Mutations in a nanobody designed against a DUF7668 domain-containing protein from Rhodospirillales

Target sequence: MAKATRFSLSDGERQAIADLVGVLARGAFEDLVRDGRAGRLSAAELKRVIAQYGRRLTELPGSAFDLADCYRLEDKPEKLAIDLPLWTVEDGRSDLTLSLTLQRMGSEIALRIDDLHVL

Starting nanobody, numbered sequentially rather than by an antibody scheme: QVQLVESGGGLVQAGGSLRLSCAASESISSFDTMGWFRQAPGPEREFVATIRWEFGKPYYRNSVKGRFTISRDNAKNTVYLQMNNMKPEDTAVYYCAASRGDAISLPGLFDYWGQGTQVTVSS

Folding the sequences together gives this model.
């Protein structure tokens, strides 16, 4: 059975996630679809989920990563699953959670959205 | 062709327990995510509990955390939902769902669905 463990994200990985959240906060969903970071979600689906939540997303504060749940498998150390709360103008930290897969590819990383949901 | 068949639904008094089963027509390890959604009277099917096979990571709707437990039996190609301390607001048709992606909670990301089983919680 594959084992999931918690771990810390590198500075580069944190920056890649922060950049993705910045695109979400700007509402530039088509950019995420174009570059593959939207995963299986369409721009319309991302827009709908965020609009239904009813708050304005902001950039992540530096401390946001202290709240991330990060998992990797012992037998697949280059693939990471991340659950991260998003921030909003109205509430600060929110219960709207971004679920991501991060794939380490040598010196590069690939990042995609798996889901966006309220915890 | 993939088929998911739910069973174990029924009538239960508030505070009671039920266990739902979802039998799959092929190996459940062939899916990345399986789990349960429900639809009460109203327009939307809501996430209840899912599990990501690769990580063994369960996800729960907040209102069911601590009361519901998702589990699986690969040998029987079956996923279970143990529902304890049930409340009238748990009344719904419960659907088993599966995805060949890393889906968690959005119904549109789930590729296969059962026909549903009614769960009714009386006060």
């Amino acid at each position: 059975m594959a084992k999931a463990t918690r771990f810390s994200l590198s500075d580069g990985e944190r920056q890649a996630i922060a950049d993705l959240v910045g695109v979400l906060a700007r509402g530039a969903f088509e950019d995420l679809v174009r570059d593959g970071r939207a995963g299986r979600l369409s721009a319309a689906e991302l827009k709908r989920v965020i609009a239904q939540y009813g708050r304005r997303l902001t950039e992540l504060p530096g401390s946001a990563f202290d709240l991330a749940d990060c998992y990797r498998l012992e037998d697949k150390p280059e693939k990471l699953a991340i659950d991260l709360p998003l921030w909003t103008v109205e509430d600060g930290r929110s219960d709207l959670t971004l679920s991501l897969t991060l794939q380490r590819m040598g010196s590069e990383i690939a990042l995609r959205i798996d889901d966006l949901h309220v915890l | 062709q993939v088929q998911l068949v739910e069973s174990g639904g029924g009538l239960v008094q508030a505070g009671g327990s039920l266990r739902l089963s979802c039998a799959a027509s092929e190996s459940i390890s062939s899916f990345d995510t399986m789990g349960w959604f429900r639809q009460a009277p109203g327009p939307e099917r809501e996430f209840v509990a899912t599990i990501r096979w690769e990580f063994g990571k369960p996800y729960y709707r907040n209102s069911v955390k601590g009361r519901f437990t998702i589990s699986r039996d690969n040998a029987k190609n079956t996923v279970y939902l143990q529902m304890n301390n049930m409340k009238p607001e748990d009344t719904a048709v419960y659907y088993c769902a599966a995805s060949r992606g890393d889906a968690i909670s959005l119904p549109g990301l789930f590729d296969y669905w059962g026909q549903g089983t009614q769960v009714t919680v009386s006060s």

All structures and outcomes below were computed from models of the interface, and none was measured.

Round 1. I104F ranked lower than the starting design, which remained the running best. In CDR3, Ile104 had rested against target Asp115 and His117 and formed a backbone hydrogen bond to Asp115. Phe104 kept these contacts and also reached target Ser99, but nearby binder Leu106 lost its own backbone hydrogen bond to Asp115. The larger ring may have disturbed the loop's fit along this target strand.

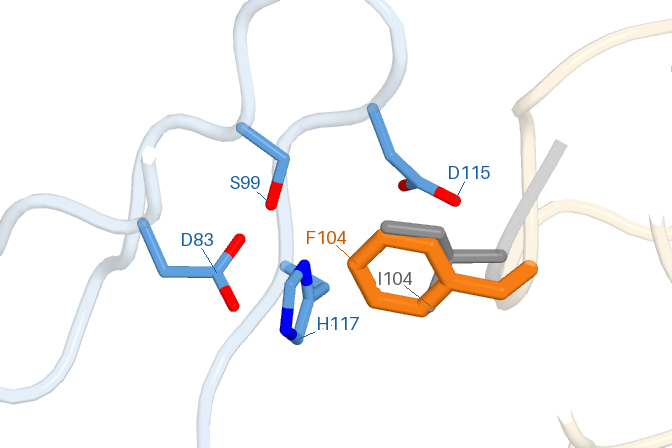
I104F beside target Asp83, Ser99, Asp115 and His117, with the old side chain in gray, the new one in orange and target residues in blue. The close-ups each come from a single predicted structure, whose polar contacts are dashed; the description keeps to bonds found in a majority of the models.

Round 2. F55Y was predicted to stabilize the complex and became the running best. This CDR2 residue lay against target Tyr71, Leu73 and Ala81 both before and after, a largely nonpolar strand surface suited to an aromatic ring. No hydrogen bond appeared for the added hydroxyl, so the contacts did not explain the gain.

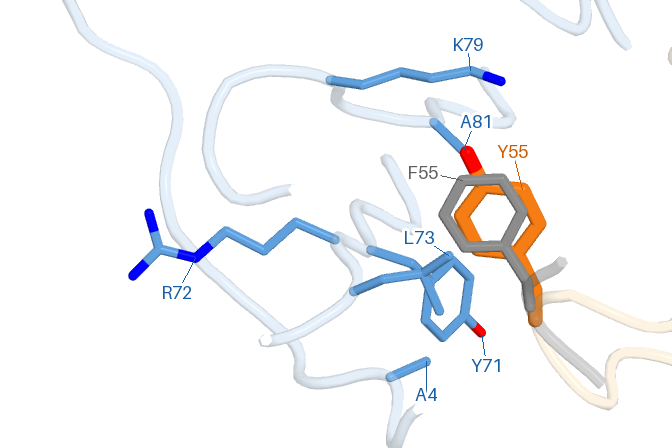
F55Y with target Ala4, Tyr71, Arg72, Leu73, Lys79 and Ala81.

Round 3. E54M+L109G was strongly disfavored by the calculation and was discarded. In CDR2, Met54 kept the contact with target Leu73 but, being uncharged, lost the salt bridge from Glu54 to target Lys76. In CDR3, Leu109 had leaned on target Arg40 and Leu41 and made a backbone hydrogen bond to Arg40, whereas Gly109 only grazed Arg40. Binder Ile104 also lost its backbone bond to target Asp115, although binder Lys57 gained a salt bridge with target Asp83. Either mutation could have caused the decline.

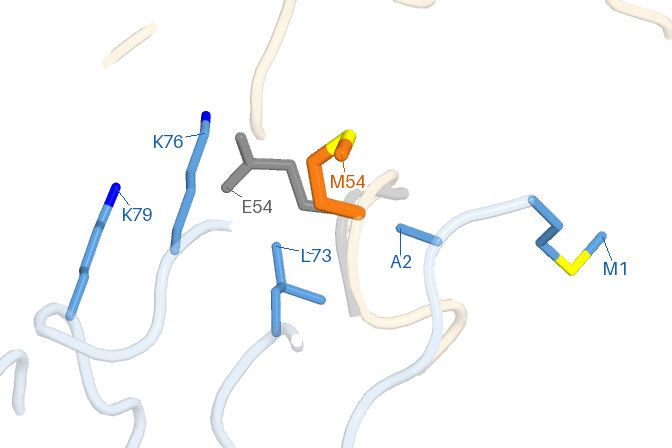
E54M with target Met1, Ala2, Leu73, Lys76 and Lys79.

Round 4. Y55F+S105T+G108S ranked higher and replaced the running best. Phe55 stayed against target Tyr71 and Ala81 but lost Leu73. In CDR3, Thr105 reproduced the contacts of serine, hydrogen bonding to target Asp115 through backbone and side chain and touching His117. Gly108 had scarcely reached target Glu45, and Ser108 formed a hydrogen bond to this helix residue. Since Y55F reversed a favored mutation, the gain probably came from CDR3, though this round did not separate the two changes there.

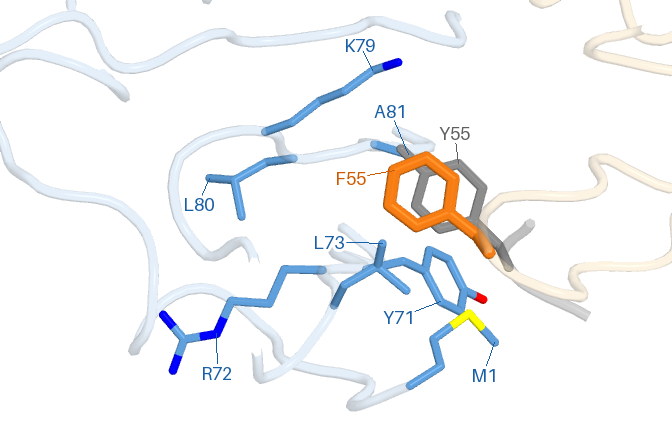
Y55F with target Met1, Tyr71, Arg72, Leu73, Lys79, Leu80 and Ala81.

Round 5. R52Y was predicted to be highly deleterious and was not kept. Arg52, in CDR2, had formed a salt bridge with target Asp114. With tyrosine the complex could not be modelled reliably, so no new contacts could be read. Losing a positive charge beside the acidic residue, or introducing a rigid ring, may have been responsible.

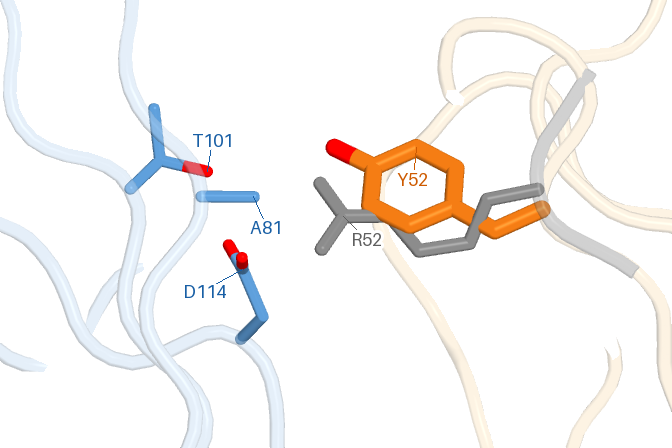
R52Y with target Ala81, Thr101 and Asp114.

Round 6. Predicted affinity was much lower for L106T+L109R, leaving the running best unchanged. Leu106 had touched target Leu41, Val49 and Asp115, with a backbone hydrogen bond to the last, whereas Thr106 held no consistent contact. Arg109 gave up the leucine's contacts with target Arg40 and Leu41 for a salt bridge with Glu45, which also placed it near the like charge of target Arg48. The whole binder shifted: its Glu54 left target Leu73, its Phe55 and Lys57 lost interactions with Tyr71, and Lys57 and Tyr59 found new partners. The two leucines had probably served together as a hydrophobic anchor that polar residues could not replace.

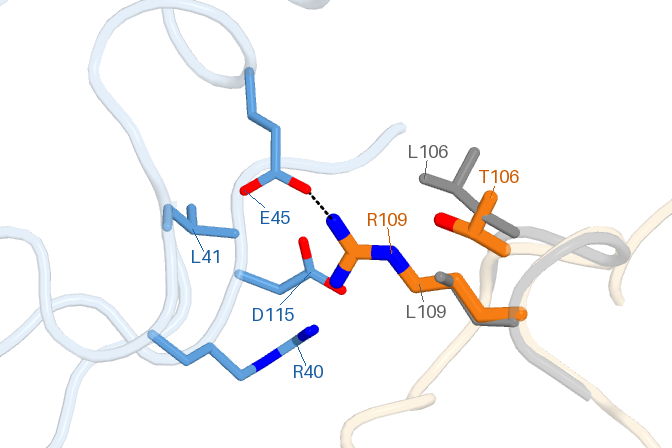
L106T+L109R with target Arg40, Leu41, Glu45 and Asp115, the old binder superimposed on the new pose.

Round 7. T105S was predicted to destabilize the complex, so Thr105 was retained. Serine preserved both hydrogen bonds to target Asp115 but lost the contact with His117. This single reversion suggested that the methyl group of threonine was useful, perhaps by seating more firmly against the histidine ring, which serine had reached in an earlier model but not here.

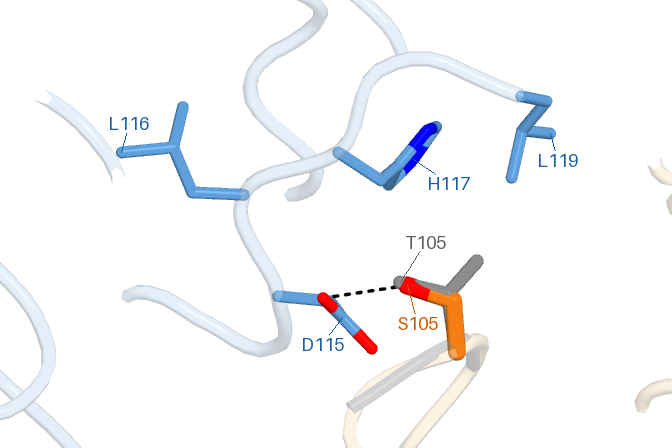
T105S with target Asp115, Leu116, His117 and Leu119.

Round 8. The calculation favored F55Y+T105V, which was carried forward as the running best. Phe55 had contacted target Tyr71 and Ala81, and Tyr55 extended this to Ala4, Arg72 and Leu73. Val105, similar in shape to threonine but nonpolar, lost the side-chain hydrogen bond to target Asp115 while keeping the backbone bond and the His117 contact. Elsewhere, binder Asp102 gained a salt bridge with target Lys79, and binder Leu109 reached Asp115. The hydroxyl at 105 thus appeared dispensable, but valine could not be credited with the gain, because F55Y had already helped on its own.

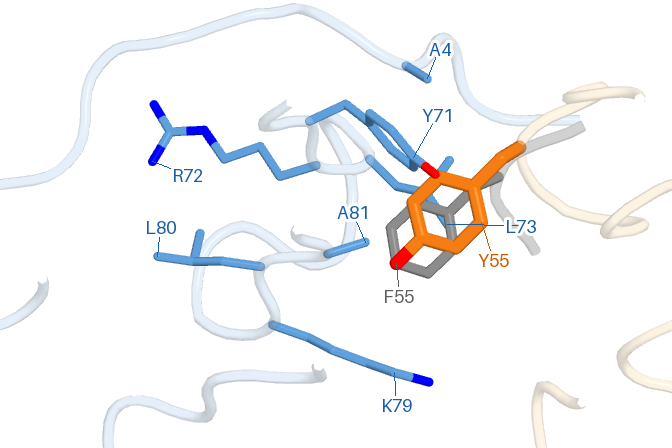
F55Y with target Ala4, Tyr71, Arg72, Leu73, Lys79, Leu80 and Ala81.

Round 9. W53S was predicted to be neutral, and the running best stood. Neither tryptophan nor serine at this CDR2 position made a persistent contact with the target, which probably explained why so large a change in size was tolerated. Binder Ile104 lost its contact with target His117 at no evident cost.

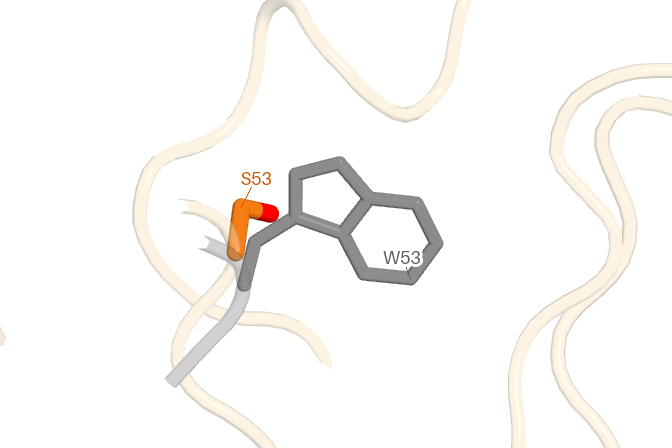
W53S, with no target residue close enough to be drawn.

Round 10. Y59F+G101L ranked far lower and was dropped. Tyr59, in CDR2, had hydrogen bonded to target Asp83 and lain against both Asp83 and Leu119. Without the hydroxyl, Phe59 kept only Leu119. In CDR3, Gly101 had been marginally in contact with target Arg40 and Asp114. Leu101 pressed against Arg40, and binder Ser99 lost its hydrogen bond to that residue. Binder Tyr55 also lost target Arg72. New salt bridges from binder Arg52 to target Asp83 and from binder Lys57 to target Asp69 did not compensate. The missing hydroxyl and crowding at Arg40 were both plausible causes.

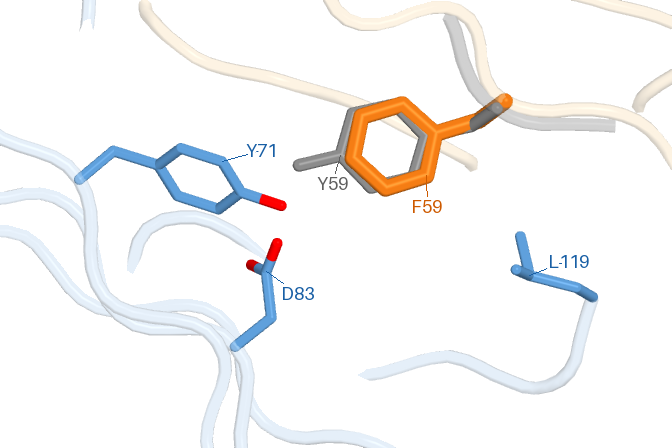
Y59F with target Tyr71, Asp83 and Leu119.

Round 11. W53F+Y55H+D111N was disfavored and did not displace the running best. Phe53, like tryptophan, made no lasting target contact. The smaller, more polar His55 retained target Leu73 and Ala81 but lost Ala4, Tyr71 and Arg72. In CDR3, neutral Asn111 only brushed target Arg40, with which Asp111 had formed a salt bridge. The bridge from binder Asp102 to target Lys79 also disappeared. Given the earlier tolerance at 53, positions 55 and 111 were the likelier sources of the loss.

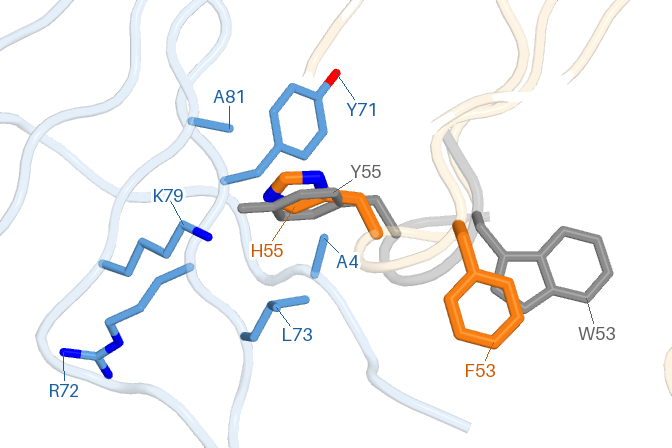
The W53F and Y55H mutations with target Ala4, Tyr71, Arg72, Leu73, Lys79 and Ala81.

Round 12. L109T lowered predicted affinity, so leucine was kept. Thr109 preserved the backbone hydrogen bond to target Arg40 but lost the leucine's packing against Arg40, Leu41 and Asp115. Binder Leu106 traded target Val49 for Leu41, while binder Tyr55 and Ile104 lost target Arg72 and His117, respectively. As a lone mutation, this suggested that the long nonpolar side chain at 109 mattered beyond the backbone bond.

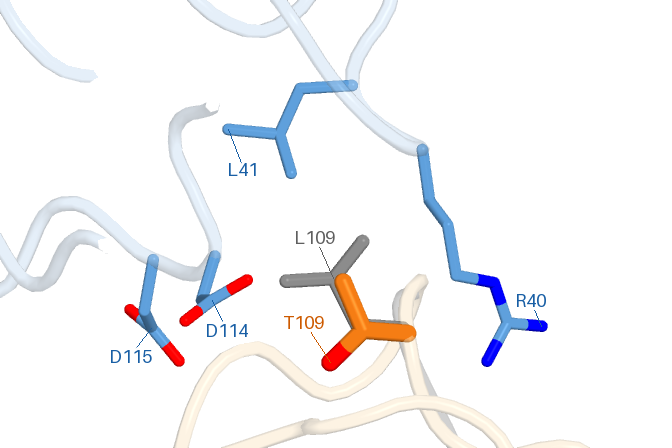
L109T with target Arg40, Leu41, Asp114 and Asp115.

Round 13. R52N+S99N+L109I was predicted to destabilize the complex greatly and was set aside. Arg52 was by then only loosely associated with target Ala81, Thr101 and Asp114, and Asn52 had no stable partner. In CDR3, Asn99 hydrogen bonded to target Arg40 as serine had. Ile109 lost the backbone bond to Arg40 and merely skimmed the leucine's former site. Binder Leu106 gained target Leu41, and binder Tyr55 and Ile104 again lost target Arg72 and His117. Branching close to the backbone may have fitted poorly at 109, as with threonine, but the other mutations could also have contributed.

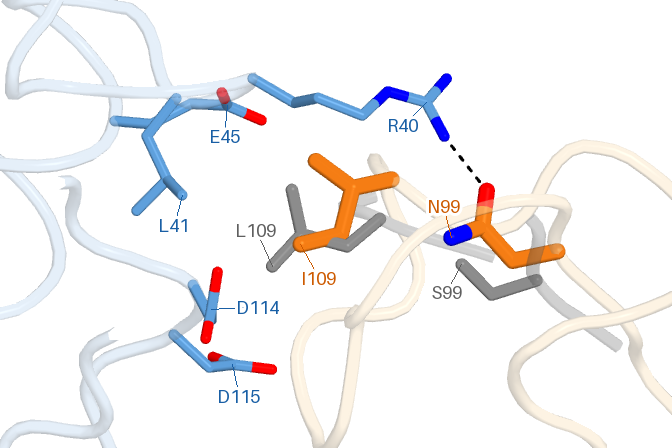
The S99N and L109I mutations with target Arg40, Leu41, Glu45, Asp114 and Asp115.

Round 14. Y55W+G101Q+D111Y ranked below the running best and was not adopted. Trp55 lost target Ala4, kept the tyrosine's other contacts and added Lys79 and Leu80, while binder Asp102 lost its salt bridge with Lys79. Gln101 lay along target Arg40 and hydrogen bonded to it, where glycine had hardly made contact. Tyr111 replaced the aspartate's salt bridge to Arg40 with a hydrogen bond. The lost charge pairs may have outweighed the added contacts, although no mutation was isolated.

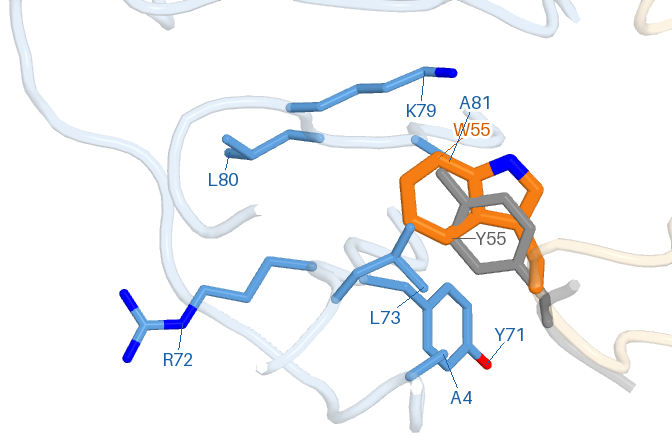
Y55W with target Ala4, Tyr71, Arg72, Leu73, Lys79, Leu80 and Ala81.

Round 15. I104Y was predicted to be strongly deleterious and was rejected. Tyr104 kept the backbone bond to target Asp115 but no longer packed against it. It lay against target Ser99 and His117 and hydrogen bonded to both and to Asp83. However, binder Tyr59 lost its packing against target Asp83 and Leu119, and binder Tyr55 lost target Arg72. As with phenylalanine, the ring appeared to gain contacts at the expense of other binder residues.

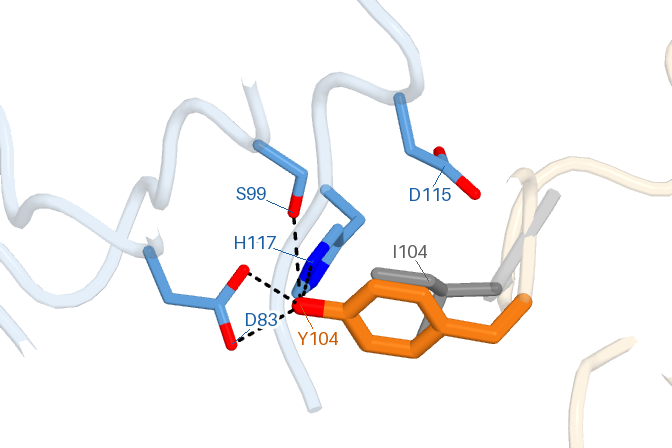
I104Y with target Asp83, Ser99, Asp115 and His117.

The best design overall came from round 8 and differed from the start by F55Y+S105V+G108S. It ranked far higher than the starting nanobody, and its interface was predicted with confidence.

Final sequence: QVQLVESGGGLVQAGGSLRLSCAASESISSFDTMGWFRQAPGPEREFVATIRWEYGKPYYRNSVKGRFTISRDNAKNTVYLQMNNMKPEDTAVYYCAASRGDAIVLPSLFDYWGQGTQVTVSS

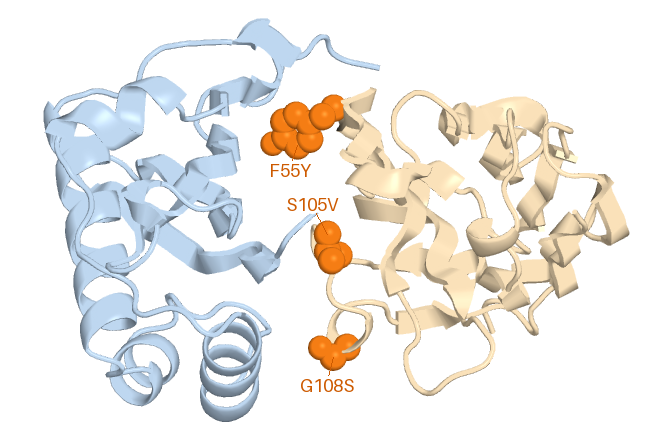
The final complex, with the target in pale blue, the binder in pale orange and the side chains that differ from the start as orange spheres.

For this target, the predictions favored a CDR3 with aliphatic side chains and backbone hydrogen bonds to target Asp115 and Arg40. Binder Ile104 and a branched valine or threonine at 105 lay against target His117, Leu106 reached target Val49, and Leu109 covered target Arg40 and Leu41. In CDR2, tyrosine was preferred at 55 on the surface formed by target Tyr71, Leu73 and Ala81, while position 53 tolerated a much smaller residue.

Polar contacts completed the favored interface, although their evidence came from combined mutations or the models alone. Binder Glu54 paired with target Lys76, Asp102 with target Lys79 and Arg112, and Asp111 with target Arg40. The hydroxyl-bearing binder residues Tyr59, Ser99 and Ser108 hydrogen bonded to target Asp83, Arg40 and Glu45, respectively.

The calculations argued most directly against aromatic rings at binder position 104, serine at 105, threonine at 109 and tyrosine at 52, where arginine was preferred. Less directly, they disfavored any other tested replacement of Leu109, a polar residue at 106, enlarging Gly101, removing the hydroxyl of Tyr59 and neutralizing Glu54 or Asp111.